# Fitting an antibody to a mixed polar and nonpolar surface

How do you cover small nonpolar side chains while satisfying the charges, amides and exposed backbone around them? That is the problem at this largely helical site on our target, a dinitrogenase iron-molybdenum cofactor biosynthesis protein from Methanoplanus.

Here is the target: MKVAVTSKGEDKDSVFEGRFGRTPYFLIFDTESDECKAVKNPYSEEASGVGPRAAQLLVDNSINKVITGNVGGNAASALQMAGIEVVLDRDGGSAGEVYNRNKA

And here is our starting antibody Fv: VH: QVQLVQSGAEVKKPGSSVKVSCKASGGTFNPGLLSWVRQAPGQGLEWMGWINPNTGKSNYAQKFQGRVIITADESSNTAYMELNSLKSEDTAVYYCAKRQPPDDGIILDSGGEETEIWGQGTMVTVSS VL: DIVLTQTPLSLPVSLGDQASISCRSSQSPSDDDGFSDYHWYLQKPGQSPKLLIYKTSNRASGVPDRFSGSGSGTDFTLKISRVEAEDLGVYFCSQYVFLLGTTFGAGTKLELK

A model of the two together, with the target as the first chain:
């Protein structure tokens, strides 16, 4: 199972990013190995459509669950249609900490 | 290197159903969406729906909502499209298609280049 | 509902000619460029469609550089700088609205005069 965490940087010690579509990075964790891979979000600076484009990026990376702080309506609808679970984390911290408390 | 191989042609009566298979050979369906597209004789292309094989979720064109069921079986690397309550207007070639990453042998540095693979098509004829 | 209008529907050419095919989306430009990708396909007789151009202007793997795509808003163009015999067939534009679905144009038949 693959879990994405929105992150300000490219490693698990980076600060969690609360924004979904504008996140600079998605950190992708494999729940079987807990290994982490960074994927840069090329759409984070687009004028519009950032949420749906980010959702498509997660579909294209075989993501099952995304952990983030906030998701706009269009992005939430896209993720639901694709079968990607959304978990909202209020506490933040490092991306690794956010992953560990929400990975179950 | 992934190829999509579809089941053979079918002849059906109005009111019956058809289930077309699409098997990935040389790899898996992941990542990305797999779509079904049909083409009536002498006509253009018509998108029917997609499936996310990773999650099993499907989305259908409004025209087919309630008549089409798209599924995938990851253990066999096979997707299916079932069309119910067939009419003569459903006579068409049915294709499966998906985006494919570039060939990773020599051409990893062509990373911005995408390809899309299509099955060979399945002729479904609906006649009384 | 989105409609893609291709022009012309039939394009007779001689080998070596330039060719240009247009595609227009009925979708409003004010709302949706950020939500859609636009593509071009070639279908030769008896074959499945093949992707030629993705995301407006990118050539798919193995597509010769005589093919180019351009456009913005709702207006898109496919150009062939010098038509070869293997280029004959029907060209389709498509619009993929992210995760919602795909619409195809009616097609343009590129054929010899």

The structures are computed, and the effect of each replacement is inferred from those predictions, with nothing measured. Binder residues carry H: for the heavy chain or L: for the light, numbered sequentially along each chain. Residues without a prefix belong to the target.

At the start, the first two heavy-chain loops meet Val59, Asp60, Ser62, Ala82 and Gly83, while the light chain covers the area around Pro52, Arg53 and Gln56. We compare each design with the parent sequence, meaning the best one so far.

## H:I107V

We begin in CDR-H3, shortening H:Ile107, which has no consistent contact with the target. Following H:I107V, the binder is predicted to bind more strongly, and we carry the replacement forward.

The valine has no consistent partner here either. Elsewhere, H:Pro31 meets Asn61, H:Trp50 takes over from L:Leu100 against Met81, and L:Asp31 hydrogen-bonds to Ser48, while L:Phe98 leaves Arg53. The benefit may be indirect, since local contacts don't explain it.

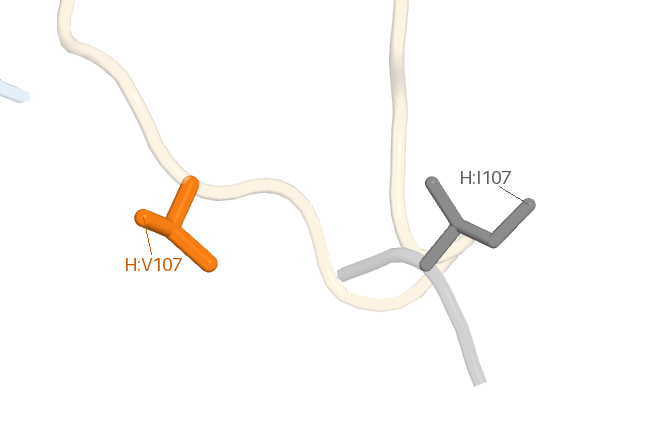
H:I107V, with the old binder laid onto the new pose, shows the old side chain in gray and the new in orange; target residues, blue in close-ups, are too distant to appear. Dashes in these pictures mark polar contacts in a single prediction; only those that persist from model to model count as bonds in the text.

## H:L33V

H:Leu33, in CDR-H1, rests against Val59. When placed in the parent sequence, H:L33V shifts predicted binding very unfavorably, so leucine stays.

Valine only grazes Val59, and H:Trp50 loses Met81. New contacts from H:Gly32 to Ser62 and from H:Ile106 to Asn61 don't compensate. Valine is still hydrophobic, but it branches earlier and probably lacks the reach.

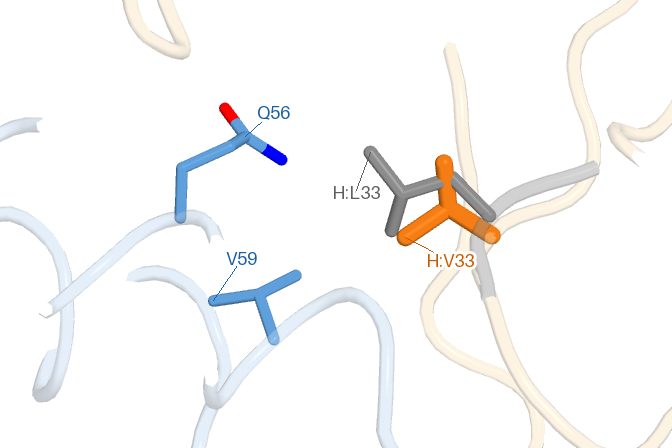
H:L33V is shown with target residues Gln56 and Val59.

## H:T55I

In CDR-H2, H:Thr55 hydrogen-bonds to the backbone of Ala82 and lies against Gly83. After H:T55I, the binder is expected to bind more loosely, and we keep threonine.

Isoleucine still meets Gly83 but has no hydroxyl to offer Ala82. Its neighbors change too: H:Asn52 loses its own bond to that backbone, and H:Asn54 switches from the backbone of Ser62 to its side chain. The threonine seems to support a small polar network.

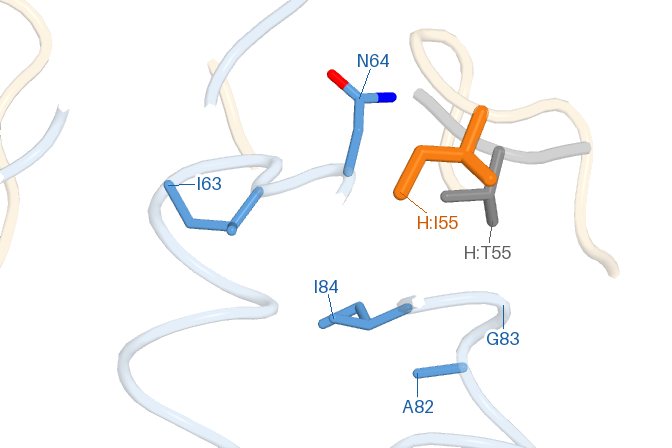
H:T55I is shown with target residues Ile63, Asn64, Ala82, Gly83 and Ile84.

## L:F98V

Now to CDR-L3, where L:Phe98 lies across Pro52, Ala55 and Ala78. Set L:F98V against the parent sequence, and predicted binding is stronger. This becomes our new parent.

Valine contacts Pro52, Arg53 and Gln56. Around it, L:Leu99 reaches Ala55, L:Phe35 meets Gly49, and the backbone of L:Ser36 bonds to Arg53, although L:Asp31 and L:Asp32 give up bonds to Ser48 and Asn74. A smaller side chain may let the light-chain loops settle better against the helix.

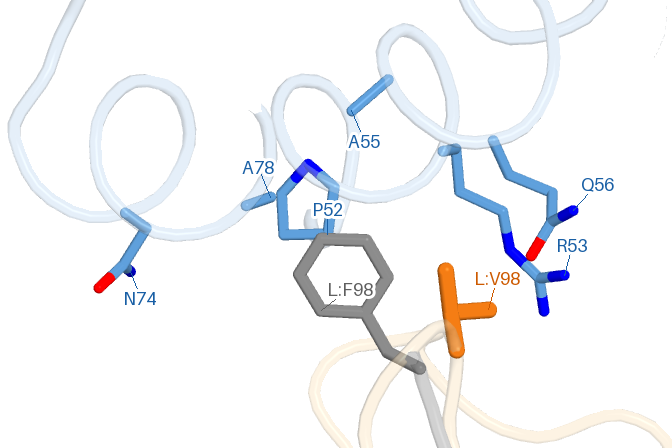
L:F98V is shown with target residues Pro52, Arg53, Ala55, Gln56, Asn74 and Ala78.

## L:Y96D

In the same loop, L:Tyr96 both leans on Gln56 and hydrogen-bonds to it. Following L:Y96D, the binder is predicted to bind more weakly, so tyrosine remains.

Aspartate makes no lasting contact, and H:Trp50 slips off Met81. Aspartate can accept hydrogen bonds, but it is presumably too short to reach the glutamine and has no ring to lay against it.

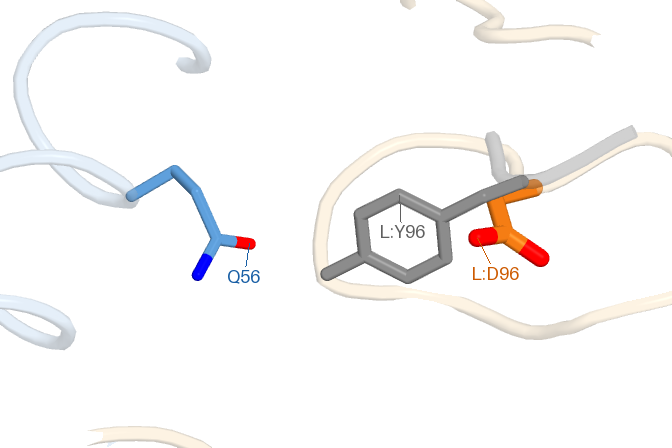
L:Y96D is shown with target residue Gln56.

## H:L33H

We return to H:Leu33 and its contact with Val59, this time with histidine. Placed in the parent sequence, H:L33H shifts computed binding sharply for the worse, and we discard it.

Histidine merely brushes Gln56 and Val59, and Met81 trades H:Trp50 for H:Lys57. A flat, polar ring probably fits against the methyl groups of Val59 less well than leucine does.

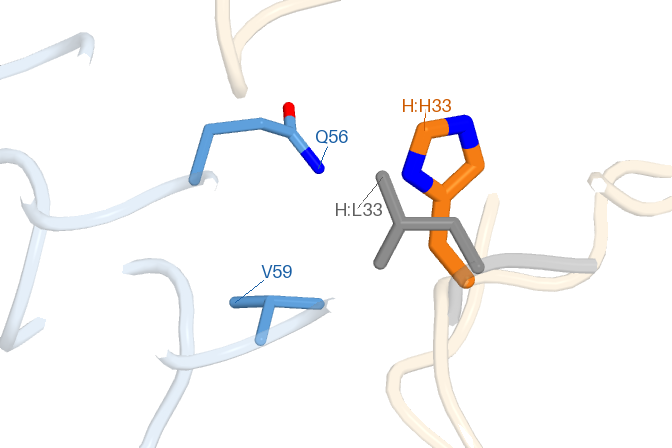
H:L33H is shown with target residues Gln56 and Val59.

## H:P31G + H:K57R + L:F35Y + L:Y96W

Here four replacements arrive together. In the parent, H:Pro31 touches Asp60, H:Lys57 lies over Ala82 and Gly83, L:Phe35 covers Gly49 and Pro52, and L:Tyr96 holds Gln56. After H:P31G + H:K57R + L:F35Y + L:Y96W, the binder is expected to bind about as before, so the parent stands.

H:Gly31 bonds through its backbone to Ser62, H:Gly32 bonds to the backbone of Val59, and H:Arg57 to that of Gln80. L:Tyr35 adds contact with Arg53. L:Trp96 preserves both interactions with Gln56, suggesting that another hydrogen-bonding aromatic can serve there. Gains and costs may cancel within the group.

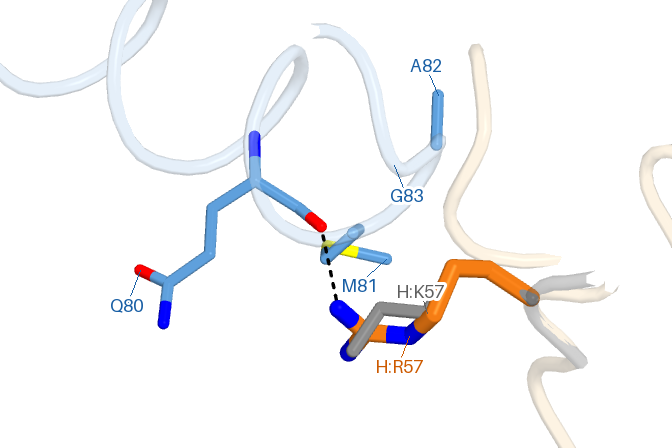
H:K57R is shown with target residues Gln80, Met81, Ala82 and Gly83.

## L:S36G

L:Ser36, in CDR-L1, hydrogen-bonds to Arg53 through its backbone. Compare L:S36G with the parent sequence, and predicted binding is weaker. We keep serine.

Glycine makes only glancing contact with Arg53. Why should removing a side chain break a backbone bond? Glycine allows many more conformations, so the loop may no longer hold its backbone in position.

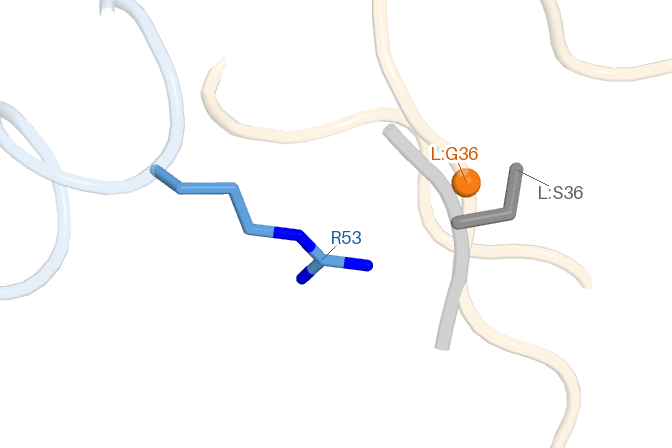
L:S36G is shown with target residue Arg53.

## H:D104P

Back in CDR-H3, H:Asp104 has no regular partner on the target. Following H:D104P, the binder is predicted to bind about as strongly as before, and the parent is unchanged.

Proline just skims Lys37 and Asn61. Losing a charge and restricting the backbone make little difference, probably because this position lies at the fringe of the interface.

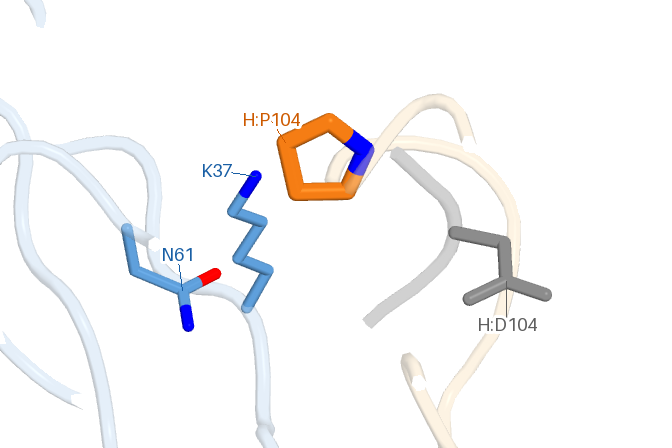
H:D104P is shown with target residues Lys37 and Asn61.

## H:L33V

This replacement comes up again, now in a parent carrying L:Val98, where H:Leu33 still rests on Val59. Placed in this parent sequence, H:L33V shifts predicted binding very unfavorably and is dropped.

Again valine hardly reaches Val59. The same large penalty in two backgrounds strengthens the inference that leucine's reach matters.

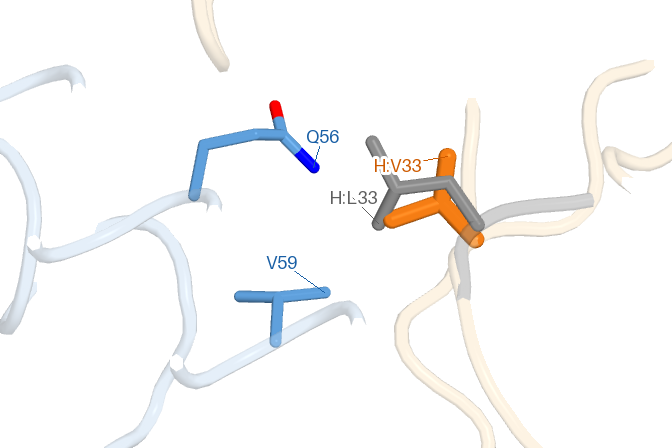
H:L33V is shown beside target residues Gln56 and Val59.

## H:P101T + H:D104E + L:G34L + L:F35Y

Neither H:Pro101 nor H:Asp104 steadily engages the target in the parent. L:Gly34 bonds through its backbone to Arg53, and L:Phe35 covers Gly49 and Pro52. After H:P101T + H:D104E + L:G34L + L:F35Y, the binder is expected to bind much as before, and we stay with the parent.

H:Thr101 remains unengaged and H:Glu104 grazes Lys37 and Asn61. L:Leu34 loses the Arg53 bond, and L:Tyr35 keeps only Gly49. The bond from L:Gly34 may therefore be dispensable, unless another replacement masks its loss.

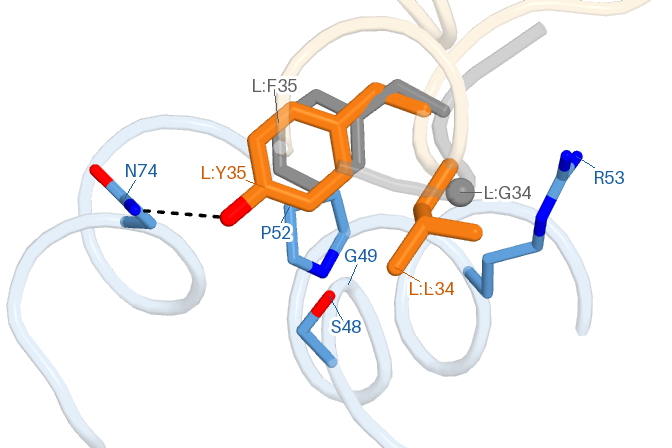
L:G34L + L:F35Y is shown with target residues Ser48, Gly49, Pro52, Arg53 and Asn74.

## H:I106V + H:V107I + L:D33K + L:V98T

In the current parent, H:Ile106 brushes Val39 and H:Val107 now rests on Asp60. The backbone of L:Asp33 bonds to Ser48, and L:Val98 meets Pro52, Arg53 and Gln56. Set H:I106V + H:V107I + L:D33K + L:V98T against the parent sequence, and predicted binding is roughly equivalent. None is carried forward.

Both heavy-chain positions disengage, L:Lys33 only skims Pro52 and Asn74, and L:Ser36 loses its Arg53 bond. L:Thr98, shaped much like valine, keeps Pro52 and Gln56. The contacts don't explain why these losses cost so little.

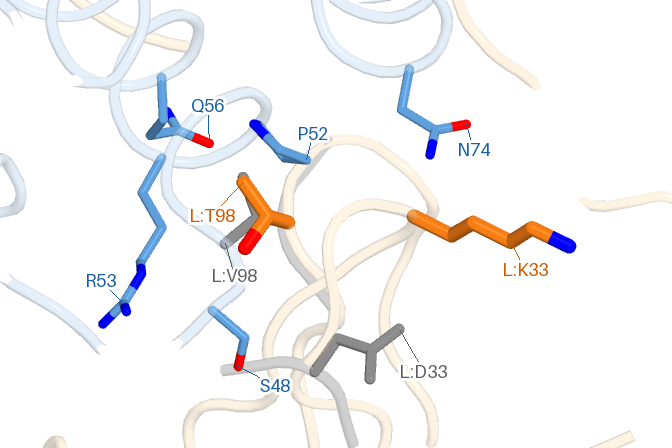
L:D33K + L:V98T is shown with target residues Ser48, Pro52, Arg53, Gln56 and Asn74.

## H:I106Y + H:V107K + L:G34Q + L:S36E

We again start with H:Ile106 near Val39 and H:Val107 on Asp60, while L:Gly34 and L:Ser36 both offer their backbones to Arg53. Following H:I106Y + H:V107K + L:G34Q + L:S36E, modelled binding is about as strong as before, so the parent stays.

H:Tyr106 hydrogen-bonds to Lys2 and lies against it and Lys37, while H:Lys107 scarcely meets Asn61. L:Gln34 loses its bond, but L:Glu36 keeps its own, suggesting that serine's hydroxyl is not needed to present that backbone.

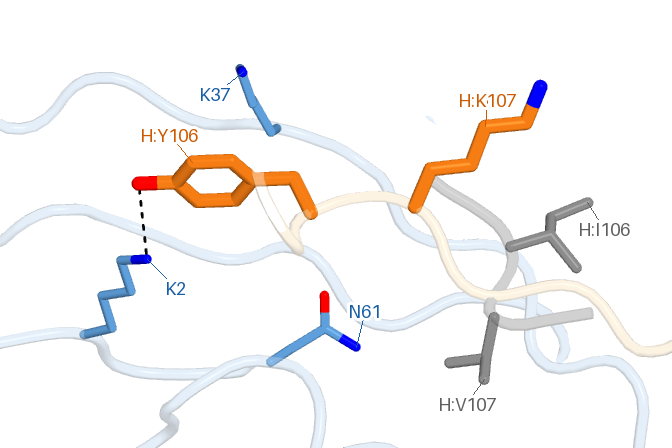
H:I106Y + H:V107K, with the old binder laid onto the new pose, is shown with target residues Lys2, Lys37 and Asn61.

## H:P31N + H:D104N + H:E113N + L:F35Y

H:Pro31 touches Asp60, H:Asp104 and H:Glu113 have no stable partners, and L:Phe35 covers Gly49 and Pro52. When placed in the parent sequence, H:P31N + H:D104N + H:E113N + L:F35Y shifts predicted binding favorably, and we keep all four.

H:Asn31 lightly touches Val59, Asp60 and Ser62, and its neighbors gain backbone bonds, H:Asn30 to Ser62 and H:Gly32 to Val59. The other two new asparagines stay unengaged, and L:Tyr35 keeps the same partners as phenylalanine. Removing proline may free the loop, and removing two negative charges may help too. We can't assign the credit, particularly as the H:Gly32 bond and L:Tyr35 both appear earlier without a gain.

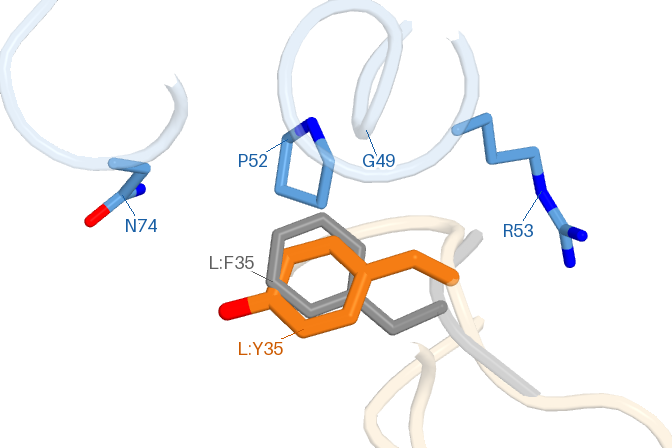
L:F35Y is shown with target residues Gly49, Pro52, Arg53 and Asn74.

## H:P31N + H:D104N + H:I107V + H:E113N + L:F35Y + L:F98V

These accumulated replacements give our best design, predicted to bind far more strongly than the start, with a confidently modelled interface.

Its sequence is: VH: QVQLVQSGAEVKKPGSSVKVSCKASGGTFNNGLLSWVRQAPGQGLEWMGWINPNTGKSNYAQKFQGRVIITADESSNTAYMELNSLKSEDTAVYYCAKRQPPDNGIVLDSGGNETEIWGQGTMVTVSS VL: DIVLTQTPLSLPVSLGDQASISCRSSQSPSDDDGYSDYHWYLQKPGQSPKLLIYKTSNRASGVPDRFSGSGSGTDFTLKISRVEAEDLGVYFCSQYVVLLGTTFGAGTKLELK

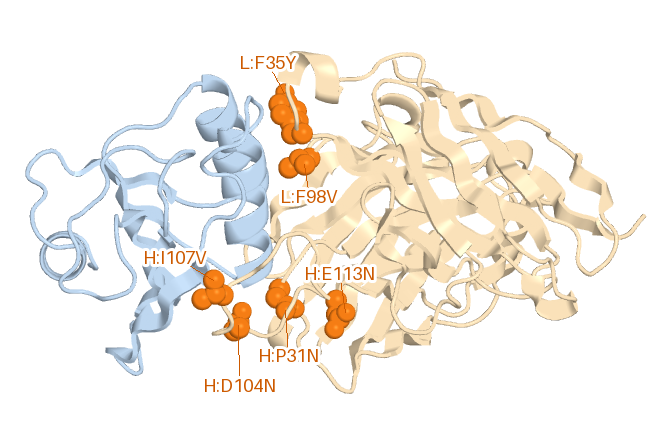
The whole final complex shows the target in pale blue and the binder in pale orange, with side chains that differ from the start as orange spheres.

So what does this target want? On the heavy chain, the predictions most clearly favor H:Leu33 against Val59, where both the shorter valine and the polar histidine are very costly. They also favor the small, hydroxyl-bearing H:Thr55 over isoleucine at the backbone of Ala82.

On the light chain, they favor a hydrogen-bonding aromatic such as L:Tyr96 at Gln56 and a compact side chain such as L:Val98 beside Pro52. They argue against a short acid at the first position and a bulky phenyl ring at the second. Arg53 is held by a salt bridge from L:Asp37, which is never varied, and by the backbone of L:Ser36, where glycine is disfavored. The CDR-H3 positions we sample look more tolerant, though mostly tested in groups, and added contacts there do not by themselves promise stronger predicted binding.